# Tuning a minibinder against an AlwI family endonuclease

The target, from a bacterial AlwI family type II restriction endonuclease: MKPWSISTTVRNPERLRDFLKILKLLEGKPFNNANQEKYQILLIQHKLYFPTNIPAKYRKYNDTPELEMPYNVAEEIFYHQKYEDPAMRGRQSVNPLNKLGFCVAREREGNIIITELGNRFITGDYDIGYIFFKSLLKLQFPNPWSDDFFIELEGGVN

The starting binder, 73 residues long: FFYTWEEISNMSKEEAVEAFEIEMDMFGLDKEDLRRILSELRMFLEEFRRQGDEKKAEVVENFIKVVEKKLSQ

Backbone model:
Amino acid sequence: MKPWSISTTVRNPERLRDFLKILKLLEGKPFNNANQEKYQILLIQHKLYFPTNIPAKYRKYNDTPELEMPYNVAEEIFYHQKYEDPAMRGRQSVNPLNKLGFCVAREREGNIIITELGNRFITGDYDIGYIFFKSLLKLQFPNPWSDDFFIELEGGVN
Amino acid sequence: FFYTWEEISNMSKEEAVEAFEIEMDMFGLDKEDLRRILSELRMFLEEFRRQGDEKKAEVVENFIKVVEKKLSQ
């Protein structure tokens, strides 16, 4: 039987690094609902995440890379979505960073921490980051034959 | 996708779709990657239906729609 895992290749590790850089702006702050929402707003502001329902008057920010988006515009876009649980969006955006070991950002468990691995990823050699995503990271979607995903870091099987 | 089936089961359908959208966007995949993923998700859907797991089949159907939307862009 062939393995049924989907191997997802990260084509742009800089994008993942940028997500972590934004989270680092909140380092030392509690990972509470307010900062979970703020994280997602900052991702919108820095054009790292594009919500579905962008008001027409603000689409120019996404269409023009040079046009800097003010925080209050990103905030308005964020709440325009009318999410039932807005903070969940921030938790979802942090989840890969937590699972990869780049941060510790757990609800109600103290302050946001960027790990040593995370800081090395932010400031480290491009070759290390590139090798990390091509050689060490295995991703499997949950599938009919496995209830989990599998991540292999630093050459270990676990 | 950095979620287990247990974690997905604790989400609403809308939350699971958004989690998948965020990660698909974060990965920076090209269209060839998306076509490969779509093909595998379709195989997962068929197997979940064969197993009679309608709840997981529905989750996979929604993920397929996300990939199809990204391919149309």
């Amino acid at each position: 039987m062939k393995p049924w895992s989907i191997s997802t290749t990260v084509r742009n590790p800089e994008r993942l690094r940028d997500f972590l850089k934004i989270l680092k702006l909140l380092e030392g702050k509690p990972f509470n609902n307010a900062n979970q929402e703020k994280y997602q707003i900052l991702l919108i502001q820095h054009k790292l995440y594009f919500p579905t329902n962008i008001p027409a008057k603000y689409r120019k920010y996404n269409d023009t890379p040079e046009l800097e988006m003010p925080y209050n515009v990103a905030e308005e876009i964020f709440y325009h979505q009318k999410y039932e649980d807005p903070a969940m969006r921030g938790r979802q955006s942090v989840n890969p960073l937590n699972k990869l070991g780049f941060c510790v950002a757990r609800e109600r468990e103290g302050n946001i921490i960027i790990t040593e691995l995370g800081n090395r990823f932010i400031t480290g050699d491009y070759d290390i980051g590139y090798i990390f995503f091509k050689s060490l990271l295995k991703l499997q979607f949950p599938n009919p034959w496995s209830d989990d995903f599998f991540i292999e870091l630093e050459g270990g099987v676990n | 996708f950095f979620y287990t089936w247990e974690e997905i089961s604790n989400m609403s359908k809308e939350e699971a779709v958004e989690a998948f959208e965020i990660e698909m966007d974060m990965f920076g995949l090209d269209k060839e990657d998306l076509r490969r993923i779509l093909s595998e998700l379709r195989m997962f859907l068929e197997e979940f239906r064969r197993q009679g797991d309608e709840k997981k089949a529905e989750v996979v159907e929604n993920f397929i729609k996300v990939v199809e939307k990204k391919l149309s862009q």

The site combines nonpolar side chains, including the target's Leu16, Phe19 and Pro96, with positively charged Arg11, Arg15, Arg89 and Lys99. The starting binder also touches the target from Phe141 to Trp145. All structures and outcomes here are computed predictions, and real binding may differ.

## Round 1

Binder Phe2 rests against target Pro96, Leu100 and Leu139, and binder Met24 against target Phe141. Does mutating phenylalanine 2 to asparagine and methionine 24 to leucine outperform the starting design?

No, it is predicted to underperform badly, with no reliable bound arrangement. Losing a ring from a nonpolar patch is a plausible cause, but the mutations are not separated.

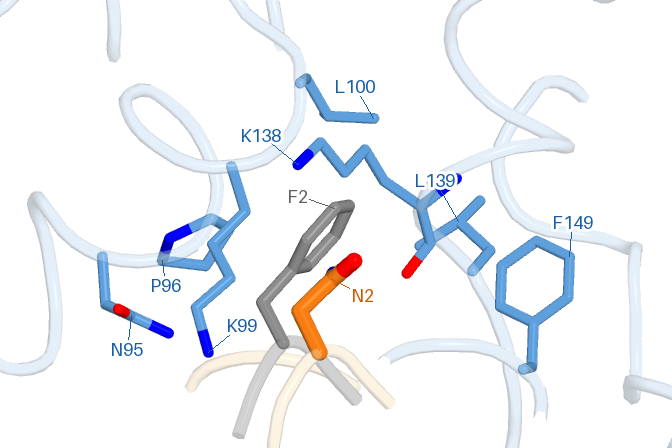
Phenylalanine 2 (gray) to asparagine (orange), with target residues including Pro96, Leu100 and Leu139 in blue. These views use one predicted model apiece and draw its polar contacts as dashes; the description keeps to bonds found in a majority of the models.

## Round 2

Binder Ala19, in helix 2, lies against target Gln92. Is it true, as a colleague thinks, that alanine 19 to arginine weakens binding?

Yes, predicted binding is far poorer. The binder cannot be placed with confidence, perhaps because arginine overfills a space suited to a methyl group.

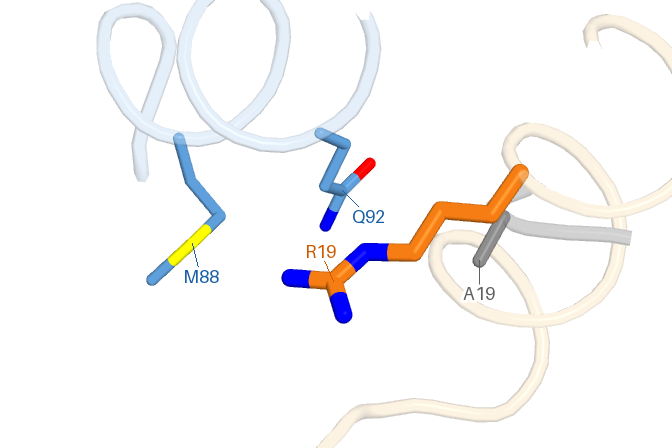
Alanine 19 to arginine, beside target Met88 and Gln92.

## Round 3

Binder Phe44, in helix 3, touches target Asn143, Pro144 and Trp145. What is the binding consequence of phenylalanine 44 to leucine?

None is predicted, so the running best stays. Leucine meets target Trp4 instead, possibly trading one nonpolar contact for another.

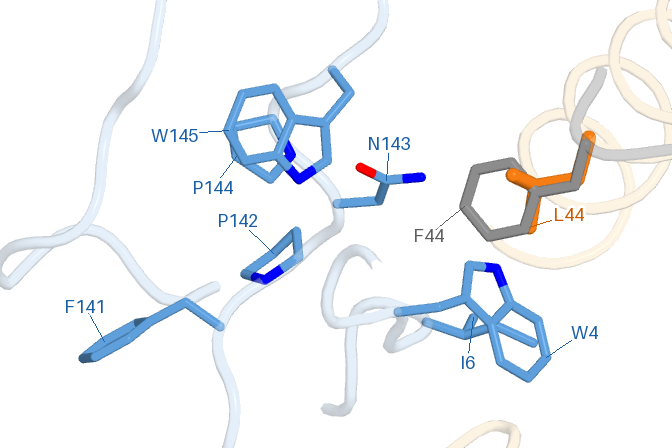
Phenylalanine 44 to leucine, with target Trp4, Pro144 and Trp145.

## Round 4

Binder Glu15 touches target Met88 and Gln92, while Glu18 forms a salt bridge with target Arg89 and Arg36 hydrogen-bonds to the target's Ser7 backbone. If I mutate glutamate 15 to asparagine, glutamate 18 to glutamine and arginine 36 to tryptophan, does binding go down?

Yes, predicted binding drops sharply, leaving no dependable complex. Disrupted polar pairings may be responsible, though no single mutation can be blamed.

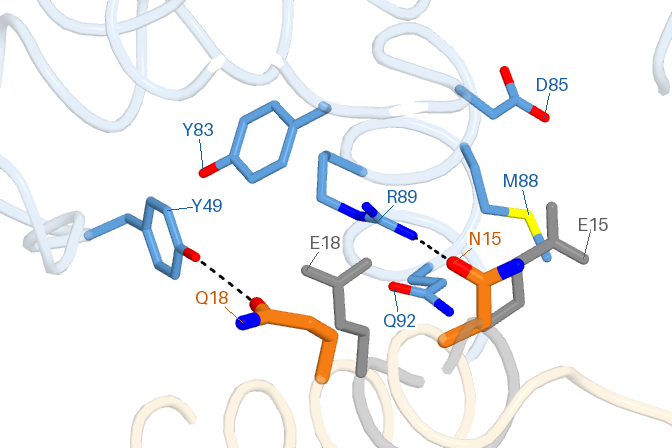
Glutamate 15 to asparagine and glutamate 18 to glutamine, near target Met88, Arg89 and Gln92.

## Round 5

Binder Glu47, in helix 3, leans on target Pro144 and Trp145. Does glutamate 47 to valine outperform the running best?

No, it underperforms in the prediction, and its placement becomes uncertain. Valine's short reach and poor fit to helices may both matter.

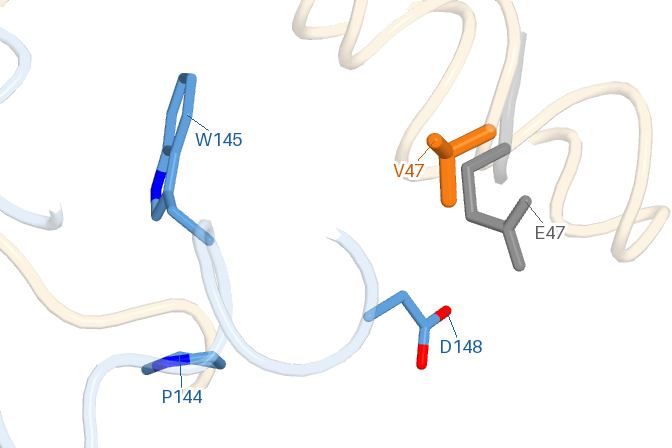
Glutamate 47 to valine, near target Pro144 and Trp145.

## Round 6

Binder Glu18 pairs with target Arg89, Phe27 touches target Arg11 and Leu139, and Phe44 meets target Pro144. Would glutamate 18 to glutamine, phenylalanine 27 to asparagine and phenylalanine 44 to glutamine weaken binding, as a colleague suspects?

Yes, greatly, according to the model, which finds no convincing complex. Replacing both rings with amides probably removes useful packing, but the individual effects are unknown.

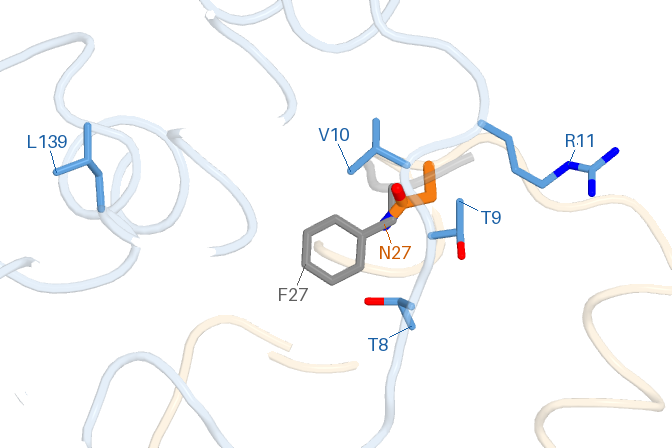
Phenylalanine 27 to asparagine, with target Thr8, Arg11 and Leu139.

## Round 7

Binder Asp25, in helix 2, makes a salt bridge and a backbone hydrogen bond with target Arg15. What verdict describes the effect of aspartate 25 to serine?

Improvement, as predicted by the model, and the mutation is kept. Serine hydrogen-bonds to target Arg15 and the backbone of Leu48. A small hydroxyl may suit this spot better than a charge.

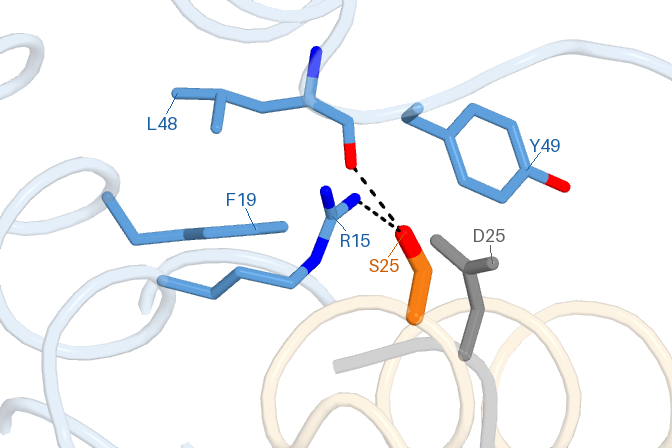
Aspartate 25 to serine, with target Arg15 and Leu48.

## Round 8

Binder Glu14, in helix 2, has no lasting contact with the target. If I mutate glutamate 14 to methionine, does binding go down?

Yes, modelled binding drops. Methionine finds no partner either. Binder Glu7 loses its salt bridge to target Lys99, but local contacts do not explain the result.

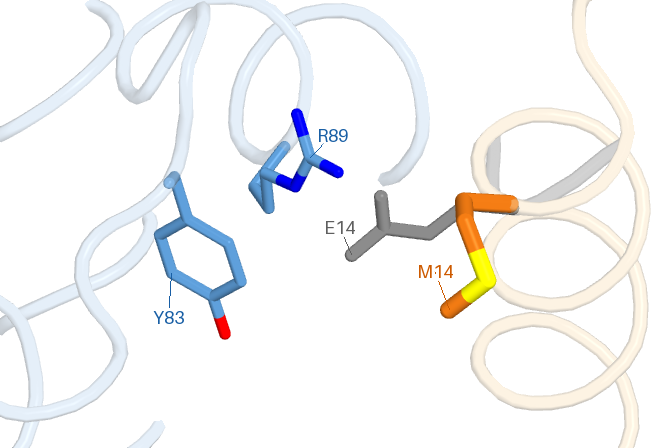
Glutamate 14 to methionine, with target Tyr83 and Arg89.

## Round 9

Binder Met26, in helix 2, nestles among target Leu16, Phe19 and Pro96. Does methionine 26 to glutamine outperform the running best?

No, it is predicted to fall far short. Glutamine keeps those neighbours and adds a hydrogen bond to the target's Ser93 backbone, which probably cannot repay the cost of burying an amide in nonpolar surroundings.

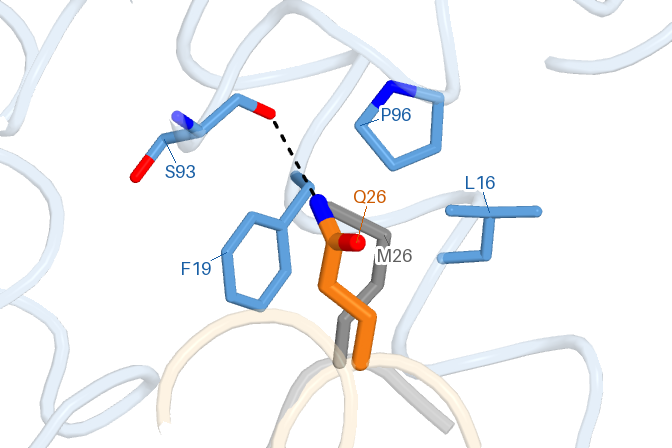
Methionine 26 to glutamine, among target Leu16, Phe19, Ser93 and Pro96.

## Round 10

Binder Tyr3, in the opening loop, lies on target Asn95. Is a colleague justified in thinking that tyrosine 3 to lysine weakens binding?

Yes, computed binding is much weaker. Lysine only grazes target Asn95 and its surroundings, suggesting that a flexible chain cannot replace the broad ring.

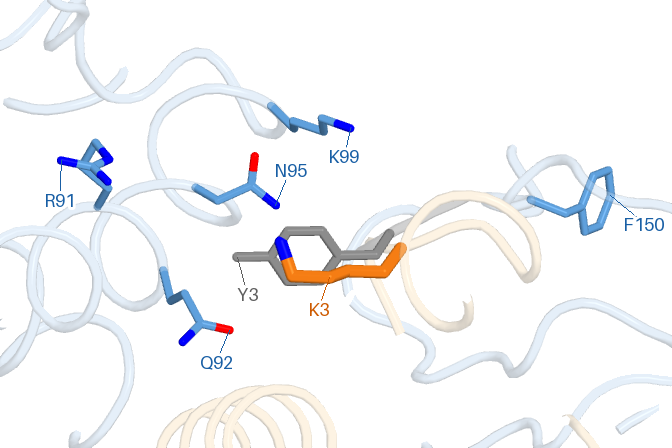
Tyrosine 3 to lysine, near target Gln92, Asn95 and Lys99.

## Round 11

Binder Phe2 contacts target Pro96, Lys99, Leu100 and Leu139, while Trp5 in helix 1 touches target Pro142. What follows from phenylalanine 2 to methionine with tryptophan 5 to leucine?

Improvement is predicted, and both carry forward. Met2 keeps those partners except Leu139, and Leu5 meets target Trp4. The binder shifts, its Phe1 leaving target Phe141 to pair backbones with target Ile6. The slimmer side chains may together permit this new seating.

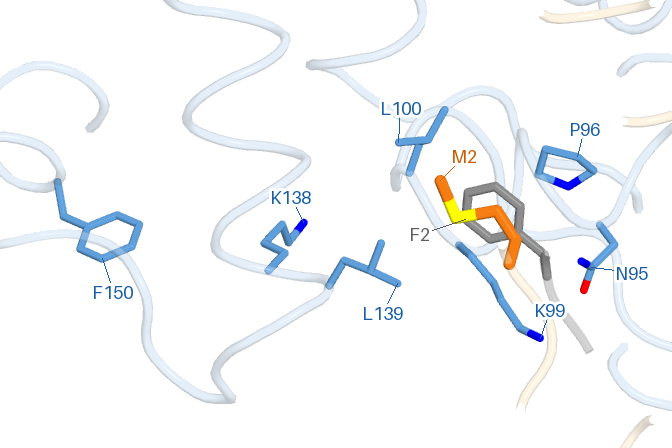
Phenylalanine 2 to methionine, with target Pro96, Lys99 and Leu100.

## Round 12

Binder Glu18 now rests against target Gln92. If I mutate glutamate 18 to aspartate, does binding go down?

No, predicted binding goes up, giving a new running best. Aspartate forms a salt bridge with target Arg89; the shorter chain probably positions the charge better in this seating.

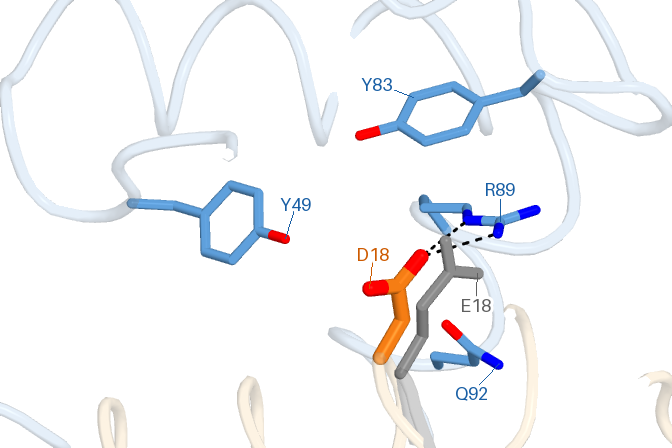
Glutamate 18 to aspartate, near target Arg89 and Gln92.

## Round 13

Binder Phe63, in helix 4, touches target Trp4. Does phenylalanine 63 to methionine outperform the running best?

No, it is expected to underperform. Methionine still reaches Trp4, but contacts with target Thr8 and Thr9 are rearranged. The rigid ring may help brace the binder.

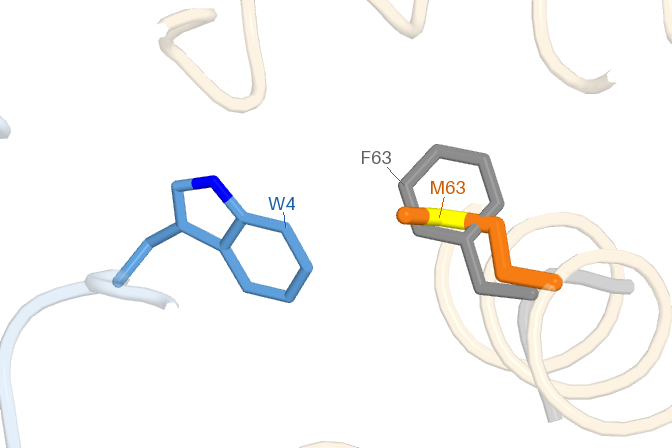
Phenylalanine 63 to methionine, beside target Trp4.

## Round 14

Binder Phe44 now covers the target from Pro3 to Ile6. Is it true, as a colleague believes, that phenylalanine 44 to aspartate weakens binding?

Yes, the predicted loss is large. Aspartate touches and hydrogen-bonds to target Trp4 but abandons the rest. Since leucine was tolerated earlier, the position seems to need nonpolar bulk.

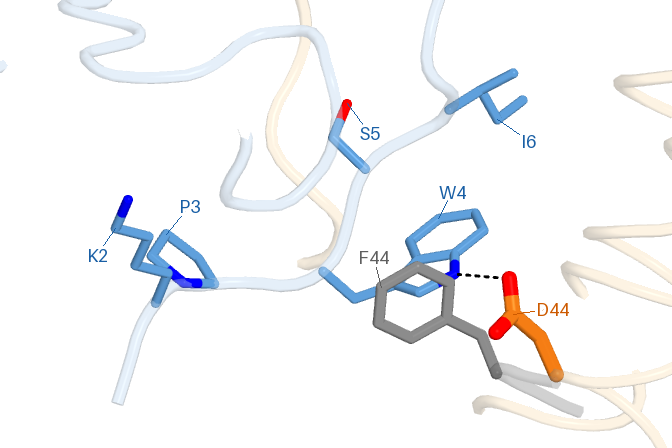
Phenylalanine 44 to aspartate, with target Pro3, Trp4, Ser5 and Ile6.

## Round 15

In helix 2, binder Glu14 just brushes target Arg89, and Glu21 has no regular partner. Which word sums up glutamate 14 to methionine with glutamate 21 to aspartate?

Decline is the prediction. Met14 and Asp21 only skim the target's Arg89 and Tyr49, respectively, which explains little. Met14 is the likelier culprit, having hurt on its own.

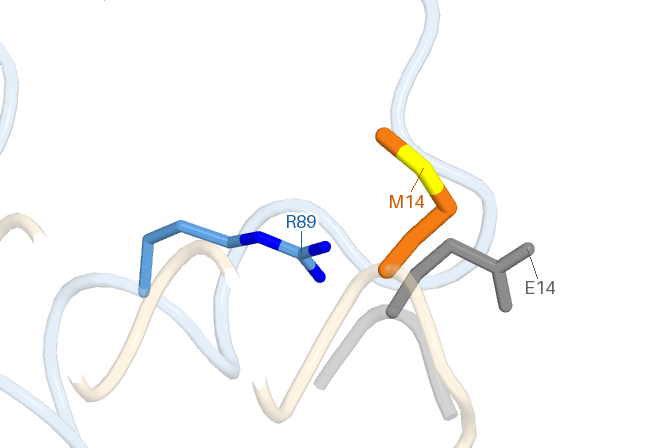
Glutamate 14 to methionine, near target Arg89.

## Round 16

Binder Glu7 pairs with target Lys99, Glu40 hydrogen-bonds to target Ser7, and Phe48 touches target Trp4. If I mutate glutamate 7 to arginine, glutamate 40 to histidine and phenylalanine 48 to methionine, does binding go down?

Yes, it drops steeply in the model. The binder shifts, its Arg7 and Met48 lack stable partners, and its His40 lies on target Ile6. Any of the lost interactions could contribute.

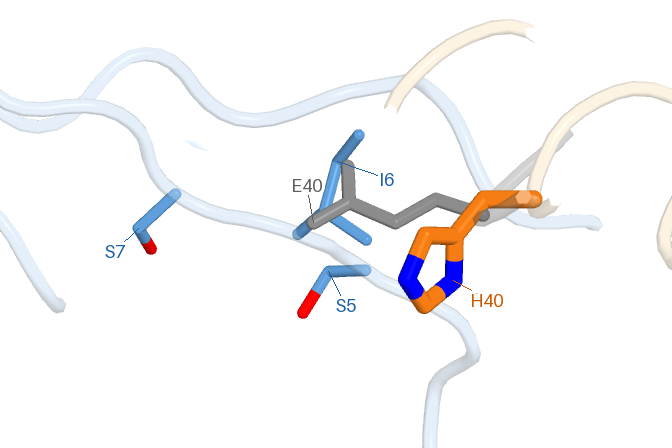
Glutamate 40 to histidine, with target Ser5, Ile6 and Ser7.

## Round 17

Binder Glu21 lacks a consistent contact, Ser25 hydrogen-bonds to target Arg15, and loop residue Leu29 touches target Thr8 and Thr9. Does combining glutamate 21 to aspartate, serine 25 to threonine and leucine 29 to methionine outperform the running best?

Yes, it is predicted to outperform, and all are kept. Asp21 hydrogen-bonds to target Tyr49, Thr25 presses against that same residue, and Met29 stays on target Thr8. Engaging Tyr49 may explain the gain, but credit belongs to the set.

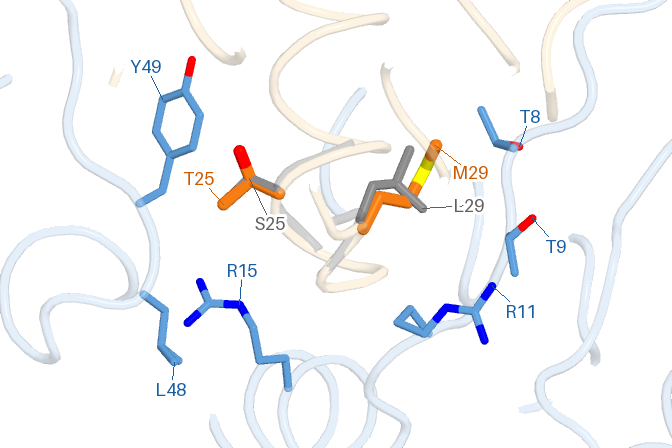
Serine 25 to threonine and leucine 29 to methionine, with target Thr8, Arg15 and Tyr49.

## Round 18

Binder Phe27 sits among target Thr8, Thr9, Val10, Leu16, Pro96 and Ile151, and binder Asp30 pairs with target Arg11. Would phenylalanine 27 to isoleucine with aspartate 30 to tyrosine weaken binding, as a colleague thinks?

Yes, predicted binding is far weaker. Isoleucine's packing is limited to target Thr8 and Val10, and tyrosine touches target Arg11 without a salt bridge. Either loss could matter.

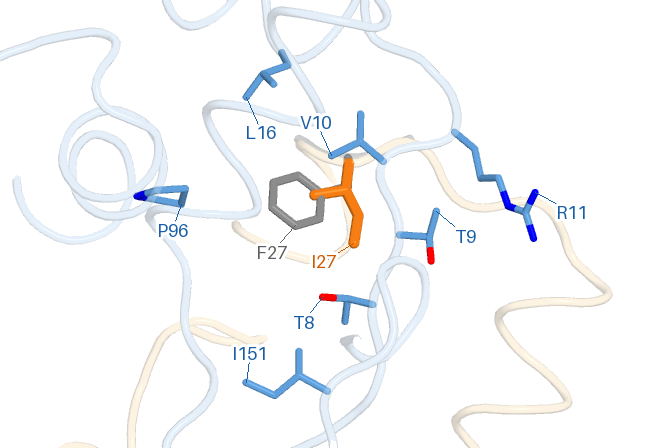
Phenylalanine 27 to isoleucine, among target Thr8, Val10, Leu16 and Pro96.

## Round 19

Binder Asp21 touches and hydrogen-bonds to target Tyr49. What does aspartate 21 to tryptophan bring?

Decline, by the model's estimate. Tryptophan hardly meets Tyr49, suggesting that a short hydrogen-bond acceptor serves better here than bulk.

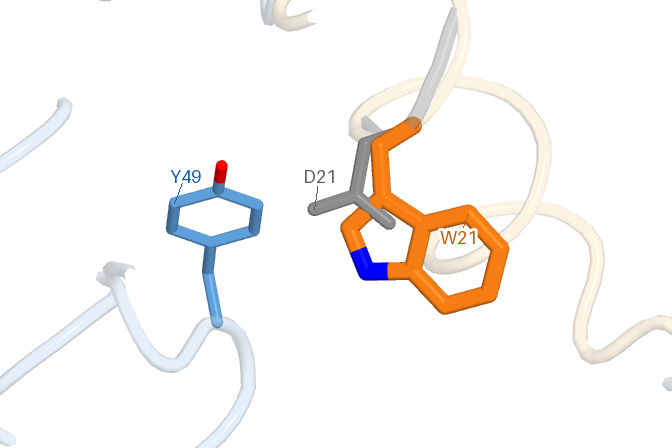
Aspartate 21 to tryptophan, beside target Tyr49.

## What the target wants

The best design comes from round 17 and is predicted to bind far better than the start. It carries Met2, Leu5, Asp18, Asp21, Thr25 and Met29.

Its sequence: FMYTLEEISNMSKEEAVDAFDIEMTMFGMDKEDLRRILSELRMFLEEFRRQGDEKKAEVVENFIKVVEKKLSQ

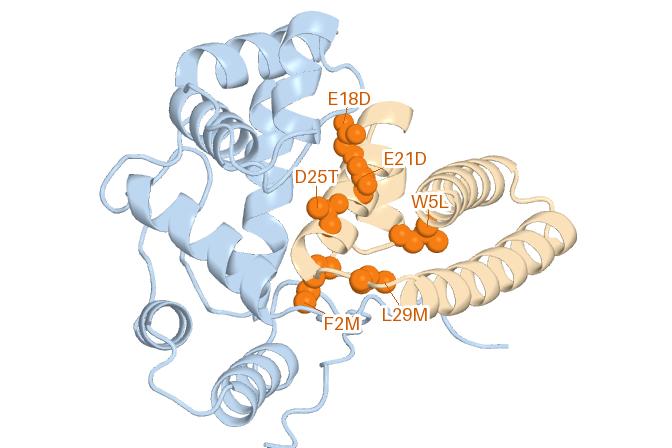
The final complex, with the target pale blue, the binder pale orange and side chains that differ from the start as orange spheres.

The predictions favor a nonpolar centre, with binder Met2, Met26 and Phe27 covering the target surface around Leu16, Pro96 and Leu100. They also favor nonpolar bulk at binder position 44, which joins Leu5 and Phe48 against target Trp4, and aromatic rings at binder positions 3 and 63.

Around that centre, they favor well-placed polar groups: Asp18 for target Arg89, Asp21 for target Tyr49, and a small hydroxyl-bearing residue at position 25 near target Arg15. Binder Asp30 and Glu40, facing target Arg11 and Ser7, look worth keeping, though both are changed only alongside other mutations.

The predictions argue against polar replacements at binder positions 26 and 44, large side chains at 19 and 21, methionine at 14 and valine at 47. A new hydrogen bond is not expected to make up for putting a polar group where this target offers a nonpolar surface.